# Shaping a minibinder against RelE

Our target is RelE, a translation repressor from Pseudomonadota.

Target sequence: MRLRWTADAVRDRDAIYDYVEARSPRAAIRLDTLFSQRAADLSRLPAMGRPGRVPGTRELIAHRNYILVYDLTDTDVRILRLLHAARLWPPQERR

Starting minibinder, 65 residues: MSRRRRREKIRRAFRRIFDAFIMAFESLLPASPGATEEEKRRRVRRAFLRVVFAIEDAVEDLLEE

Backbone model:
């Protein structure tokens, strides 16, 4: 399937990169490369993630601290968001 | 150690450097029409650091035994 990153997902990815780079440029590069690799894995195996908390989405734990939120069309895997795992998604999931 | 193991380490090192160059060139391609100058600079810096760190890792692997 084709892999696409939405504008929101690109902004999420860039924000994470800037945050991590300020602390360790090497860690930032390593993490960003991992996100690219995990997204490519989804294009080969779109079902490897779990059903997401938002209906119509799926989630893959890309790193112990980061989750890729994506959906599937007939032809595309669309990366919708890239979120820190400690943050709730959606915020209403608190119980 | 063995000549075969050393050749495999060298091949891995070159592949790392090659992959970093490929990723760097891909990150320099025009991406979105609305990219700010700061976003473009971030892409270039990221591409450059990928190459630098791949070289460092390759050298460290070669020196590590």
């Amino acid at each position: 399937m084709r892999l696409r990153w939405t504008a929101d997902a690109v902004r999420d990815r860039d924000a994470i990169y800037d945050y991590v780079e300020a602390r360790s440029p090497r860690a930032a590069i390593r993490l960003d490369t991992l996100f690219s690799q995990r997204a490519a894995d989804l294009s080969r195996l779109p079902a490897m993630g779990r059903p997401g908390r938002v209906p119509g989405t799926r989630e893959l734990i890309a790193h112990r601290n980061y989750i890729l939120v994506y959906d599937l069309t007939d032809t595309d895997v669309r990366i919708l968001r890239l979120l820190h795992a400690a943050r709730l998604w959606p915020p209403q999931e608190r119980r | 150690m063995s000549r075969r193991r050393r050749r495999e380490k060298i091949r891995r090192a070159f592949r790392r450097i090659f992959d970093a160059f490929i990723m760097a060139f891909e990150s320099l391609l025009p991406a979105s029409p609305g990219a700010t100058e700061e976003e473009k600079r971030r892409r270039v810096r990221r591409a450059f650091l990928r190459v630098v760190f791949a070289i460092e890792d390759a050298v460290e692997d070669l020196l590590e035994e």

The site on RelE is mostly helical. It takes in one stretch from V10 to E21, another from P25 to S36, and W5 on a strand. Every structure and every change in binding here is a computer's prediction, and none is a laboratory measurement.

Each round makes replacements in the binder, working from the best design so far, which we'll call the baseline.

## The binder's two helices

Round 1 is R3E, a charge reversal early in helix 1. The starting design has no reliable placement on RelE, so we can't say what any of its residues touch. Predicted affinity holds about level. The placement stays uncertain, and we keep the start as our baseline.

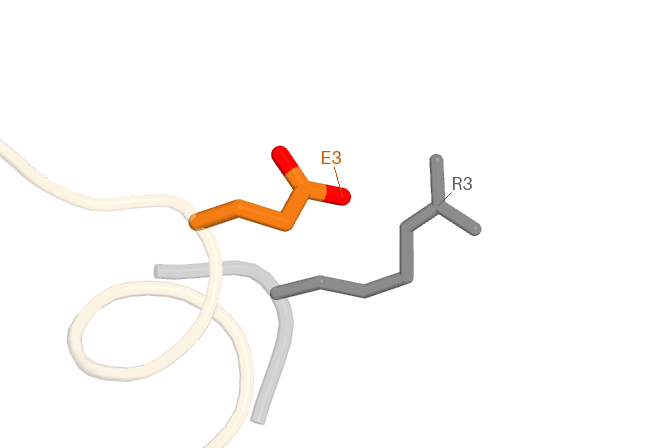
R3E, with the old side chain gray and the new one orange; target residues, blue in these close-ups, are too distant to appear. Each close-up shows one of several predicted models, with close polar atoms joined by dashes; the text follows the consensus of the predictions, so the two can differ.

Round 2 reverses a charge in helix 2 with D57K. Predicted affinity falls. Neither version docks convincingly, so we have no contacts to explain why.

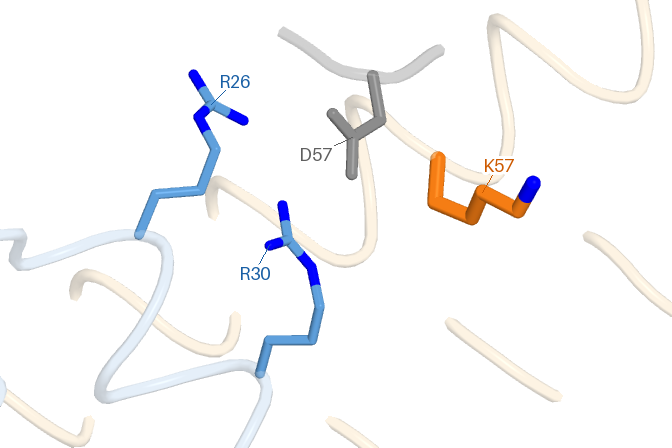
D57K beside target R26 and R30.

Round 3 pairs F53K with E56V, trading an aromatic ring for a charge and an acid for a small hydrophobic group. Down goes predicted affinity. The pose is still unsettled, and we can't separate the two effects.

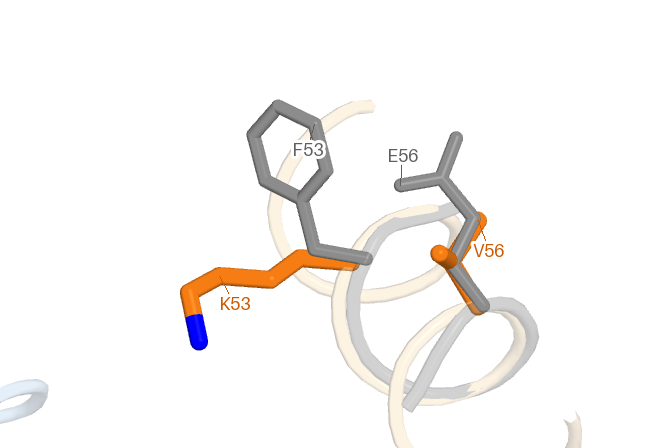
F53K and E56V, with the old binder overlaid on the new pose and no target residue in range.

In round 4, R45L swaps a long, positive side chain on helix 2 for a nonpolar one. The result is a fall in predicted affinity, again without a dependable structure to interpret.

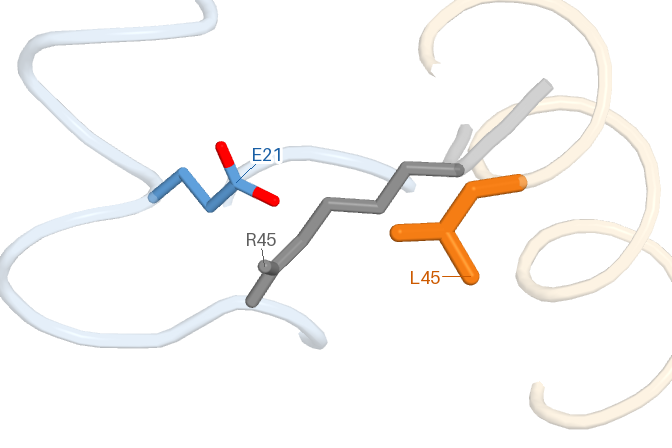
R45L beside target E21.

Round 5 puts two aromatics on that helix, R42Y and D57W. With the pair in place, predicted affinity falls. The docking remains unclear, and either replacement could be responsible.

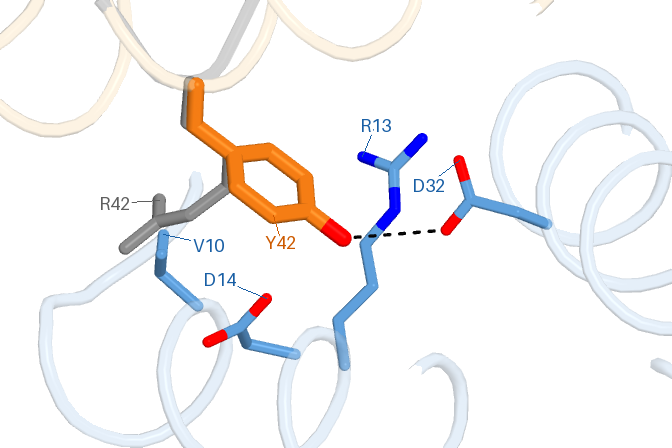
R42Y near target V10, R13, D14 and D32, with the old binder overlaid on the new pose.

Round 6 returns to helix 1 for P30M. Predicted affinity rises sharply, and this becomes the baseline. We now have a well-defined pose, with M30 resting against target W5 and V10. Methionine's flexible, nonpolar chain plausibly suits that patch, and removing proline may also steady the helix.

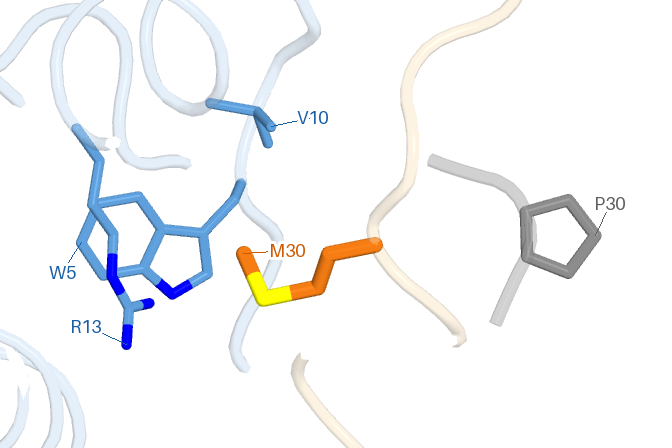
P30M near target W5, V10 and R13, with the old binder overlaid on the new pose.

## Along the target from P25 to S36

Round 7 is M23N, at a methionine that lies against target T33. Predicted affinity falls steeply, and the binder no longer settles into a clear position. Asparagine is shorter and polar, so it probably cannot supply the same packing.

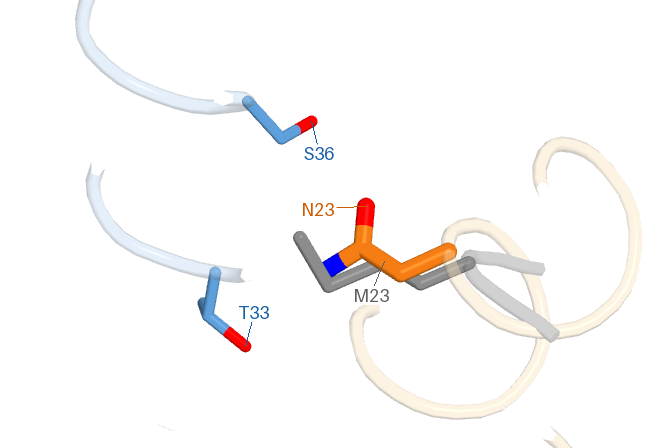
M23N beside target T33 and S36.

For round 8 we have E56F, replacing a glutamate that forms a salt bridge with target R26. Here predicted affinity falls. The phenylalanine only grazes R26, and although binder E60 picks up a bridge to that arginine, it apparently doesn't make up the loss.

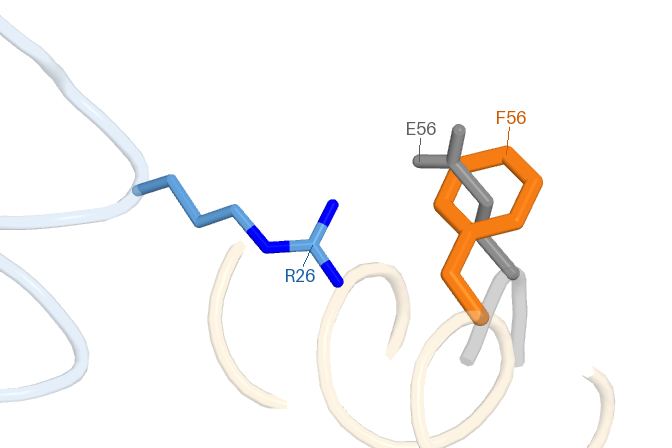
E56F beside target R26.

Round 9, F53D, replaces a ring that sits against target P25, R26 and I29. We see a large fall in predicted affinity, and the pose becomes uncertain. You might expect an acid to suit R26, but this spot seems to need a broad nonpolar surface.

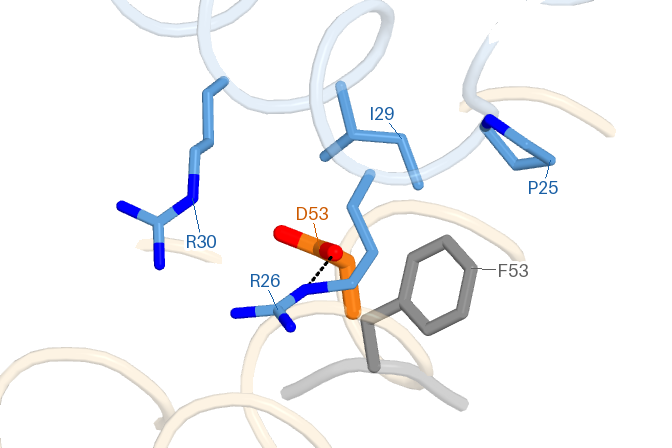
F53D among target P25, R26, I29 and R30.

Round 10 is R50H. The arginine contacts target I29, makes a salt bridge with D32 and a hydrogen bond to T33, and lies near target R13. Predicted affinity rises a long way, so H50 joins the baseline.

Histidine nestles against I29 and D32 and hydrogen-bonds to D32. Meanwhile target S36 gains packing from binder M23 and a hydrogen bond from binder E26. A likely reading is that the smaller, mostly neutral ring relieves repulsion from R13 and lets helix 1 fit more closely, which outweighs the lost salt bridge.

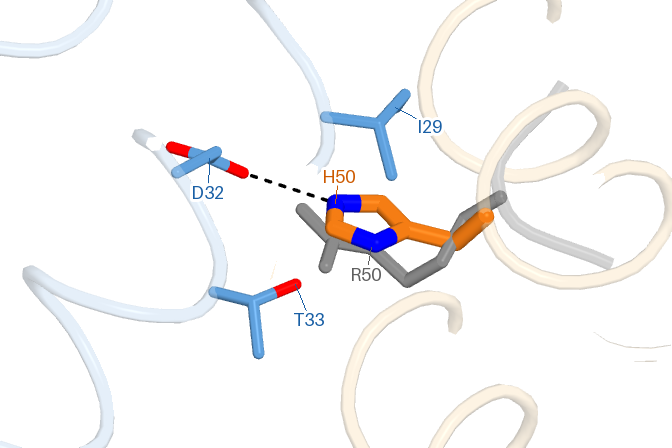
R50H beside target I29, D32 and T33.

## Around target D14, and the binder's other surfaces

Round 11 tries F14K, at a helix 1 position with no consistent partner on RelE. Predicted affinity is essentially unchanged. Lysine finds no partner either, which probably explains the indifference, and the baseline keeps F14.

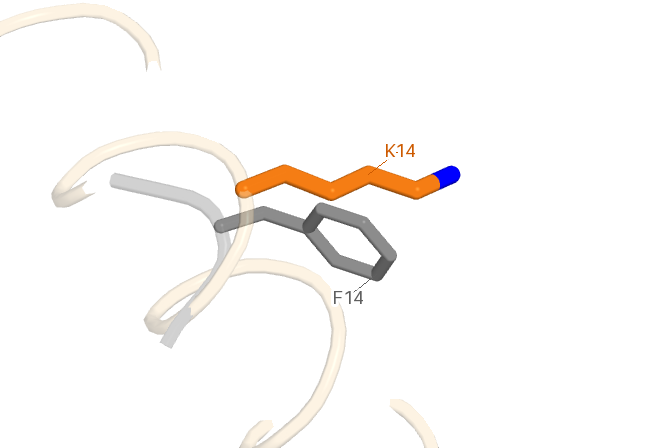
F14K, with no target residue near enough to draw.

Round 12 combines M23N with R43K. The methionine now touches target T33 and S36, and the arginine forms a salt bridge with target D14. Predicted affinity falls. Lysine keeps the bridge, while N23 only brushes T33 and S36. That thinner packing fits round 7, but we can't assign this loss to one replacement.

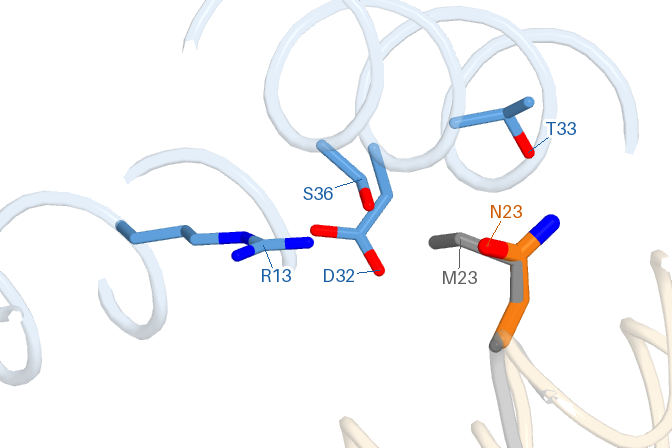
M23N among target R13, D32, T33 and S36.

Round 13 takes R43K alone, at that same bridge to target D14. Once more predicted affinity falls, so lysine may have contributed last round too. The bridge survives, and the contacts don't explain the loss. Perhaps arginine's broad, flat tip offers the acid better hydrogen-bond geometry.

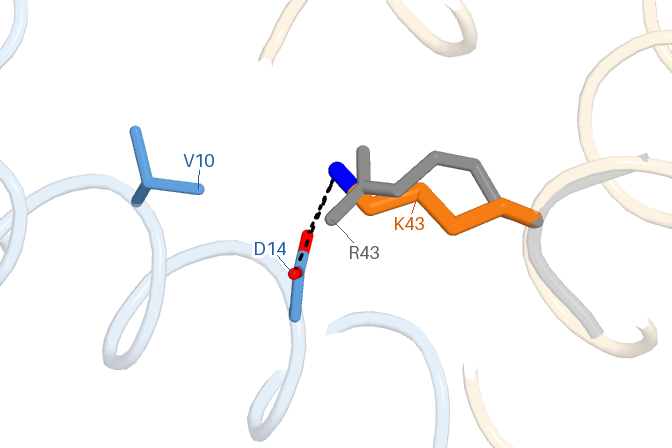
R43K beside target V10 and D14.

In round 14, V59I enlarges a helix 2 residue that has no lasting contact with RelE. Predicted affinity hardly moves. Isoleucine also stays off the target, so its extra carbon presumably has little to offer, and V59 remains.

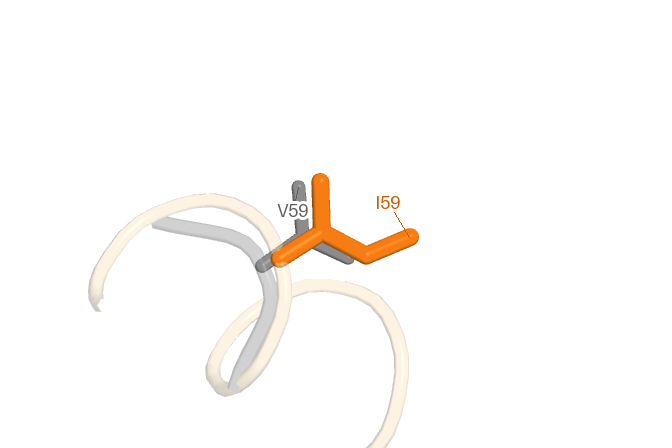
V59I, with no target residue in range.

Round 15 brings F25D, at another binder position without a regular target contact. It leaves predicted affinity about where it was. Aspartate doesn't engage RelE either, and we keep F25. Compare round 9: the same chemical swap seems to matter when the ring lies against the target.

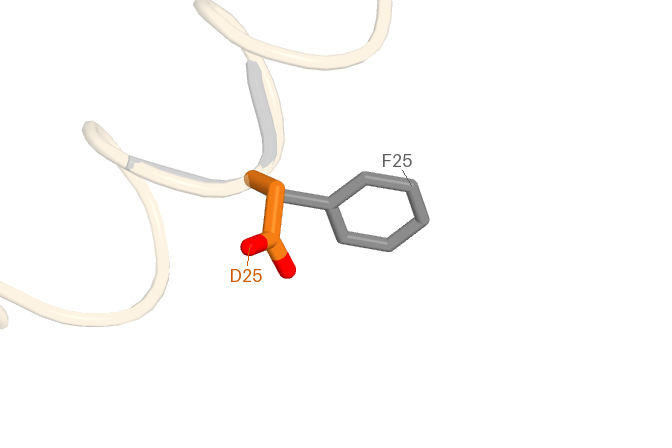
F25D, with no target residue close enough to show.

## Helix 1 and the patch at target W5 and V10

Round 16 makes M30Y and R42K together. M30 leans on target W5 and V10, and R42 forms a salt bridge with target D18. Predicted affinity falls for this pair. Both new residues keep those partners, and binder M23 even adds contact with target D32, so the contacts give no clear cause. Tyrosine's bulk or lysine's shorter reach could be the cost.

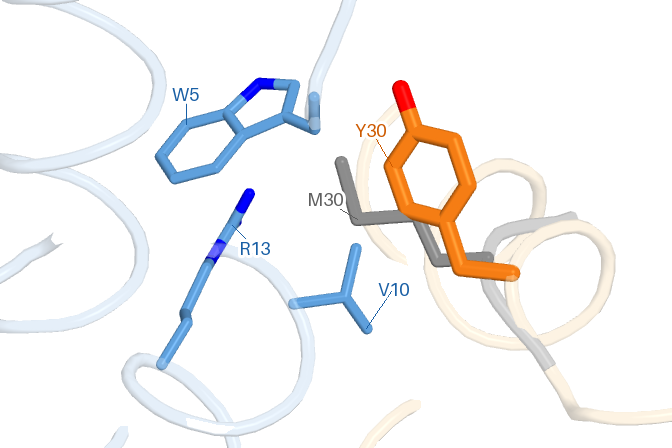
M30Y beside target W5, V10 and R13.

Round 17 pairs R3E with S27V, both at helix 1 residues that lack a stable contact with RelE. Predicted affinity rises, and both enter the baseline. E3 stays clear of the target, V27 just skims target D32, and M30 loses its contact with target W5.

Those changes don't readily explain a gain. Valine may add a little nonpolar surface, or glutamate may ease repulsion within the binder's arginine-rich start. R3E made little difference in round 1, but that design had no clear pose, so the credit stays with the pair.

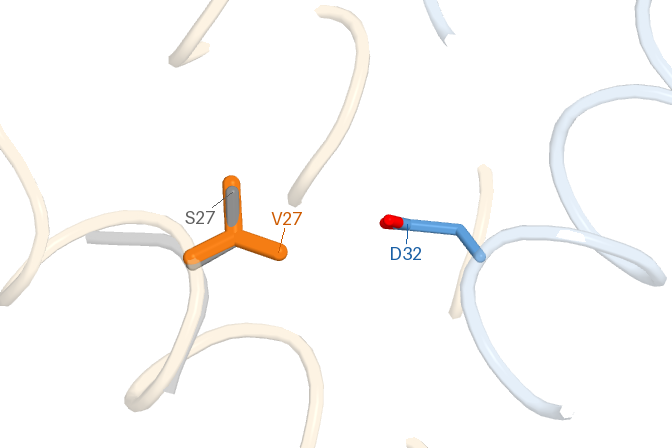
S27V beside target D32.

## The whole interface

The best design overall carries R3E, S27V, P30M and R50H. Its predicted affinity is far above that of the start, and its interface is modelled with confidence.

Final sequence: MSERRRREKIRRAFRRIFDAFIMAFEVLLMASPGATEEEKRRRVRRAFLHVVFAIEDAVEDLLEE

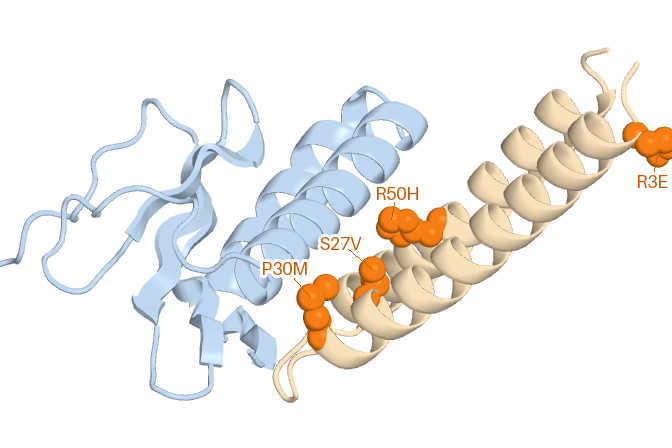
The final complex, with RelE pale blue, the binder pale orange and side chains that differ from the start as orange spheres.

So what does RelE want from a binder? On helix 1, the predictions favor flexible, nonpolar side chains: M23 against target T33 and S36, and M30 against target V10 and R13. On helix 2, they favor an aromatic ring at 53, covering target P25, R26 and I29. At 50, they prefer a compact histidine that hydrogen-bonds to target D32 over an arginine that brings positive charge near target R13.

Around that core, the modelled charges are largely complementary. Binder R42, R43 and R45 meet target D18, D14 and E21 respectively, while binder E56 and D57 pair with target R26. Binder E26 bridges to target R13, binder R46 to target D14 and D32, and binder L49 covers target I29, though no round tests those three positions.

The predictions argue against proline at 30, short polar side chains at 23 and 53, and giving up the acid at 56. They also favor keeping arginine at 43, where even lysine, with the same charge and the same partner, lowers predicted affinity.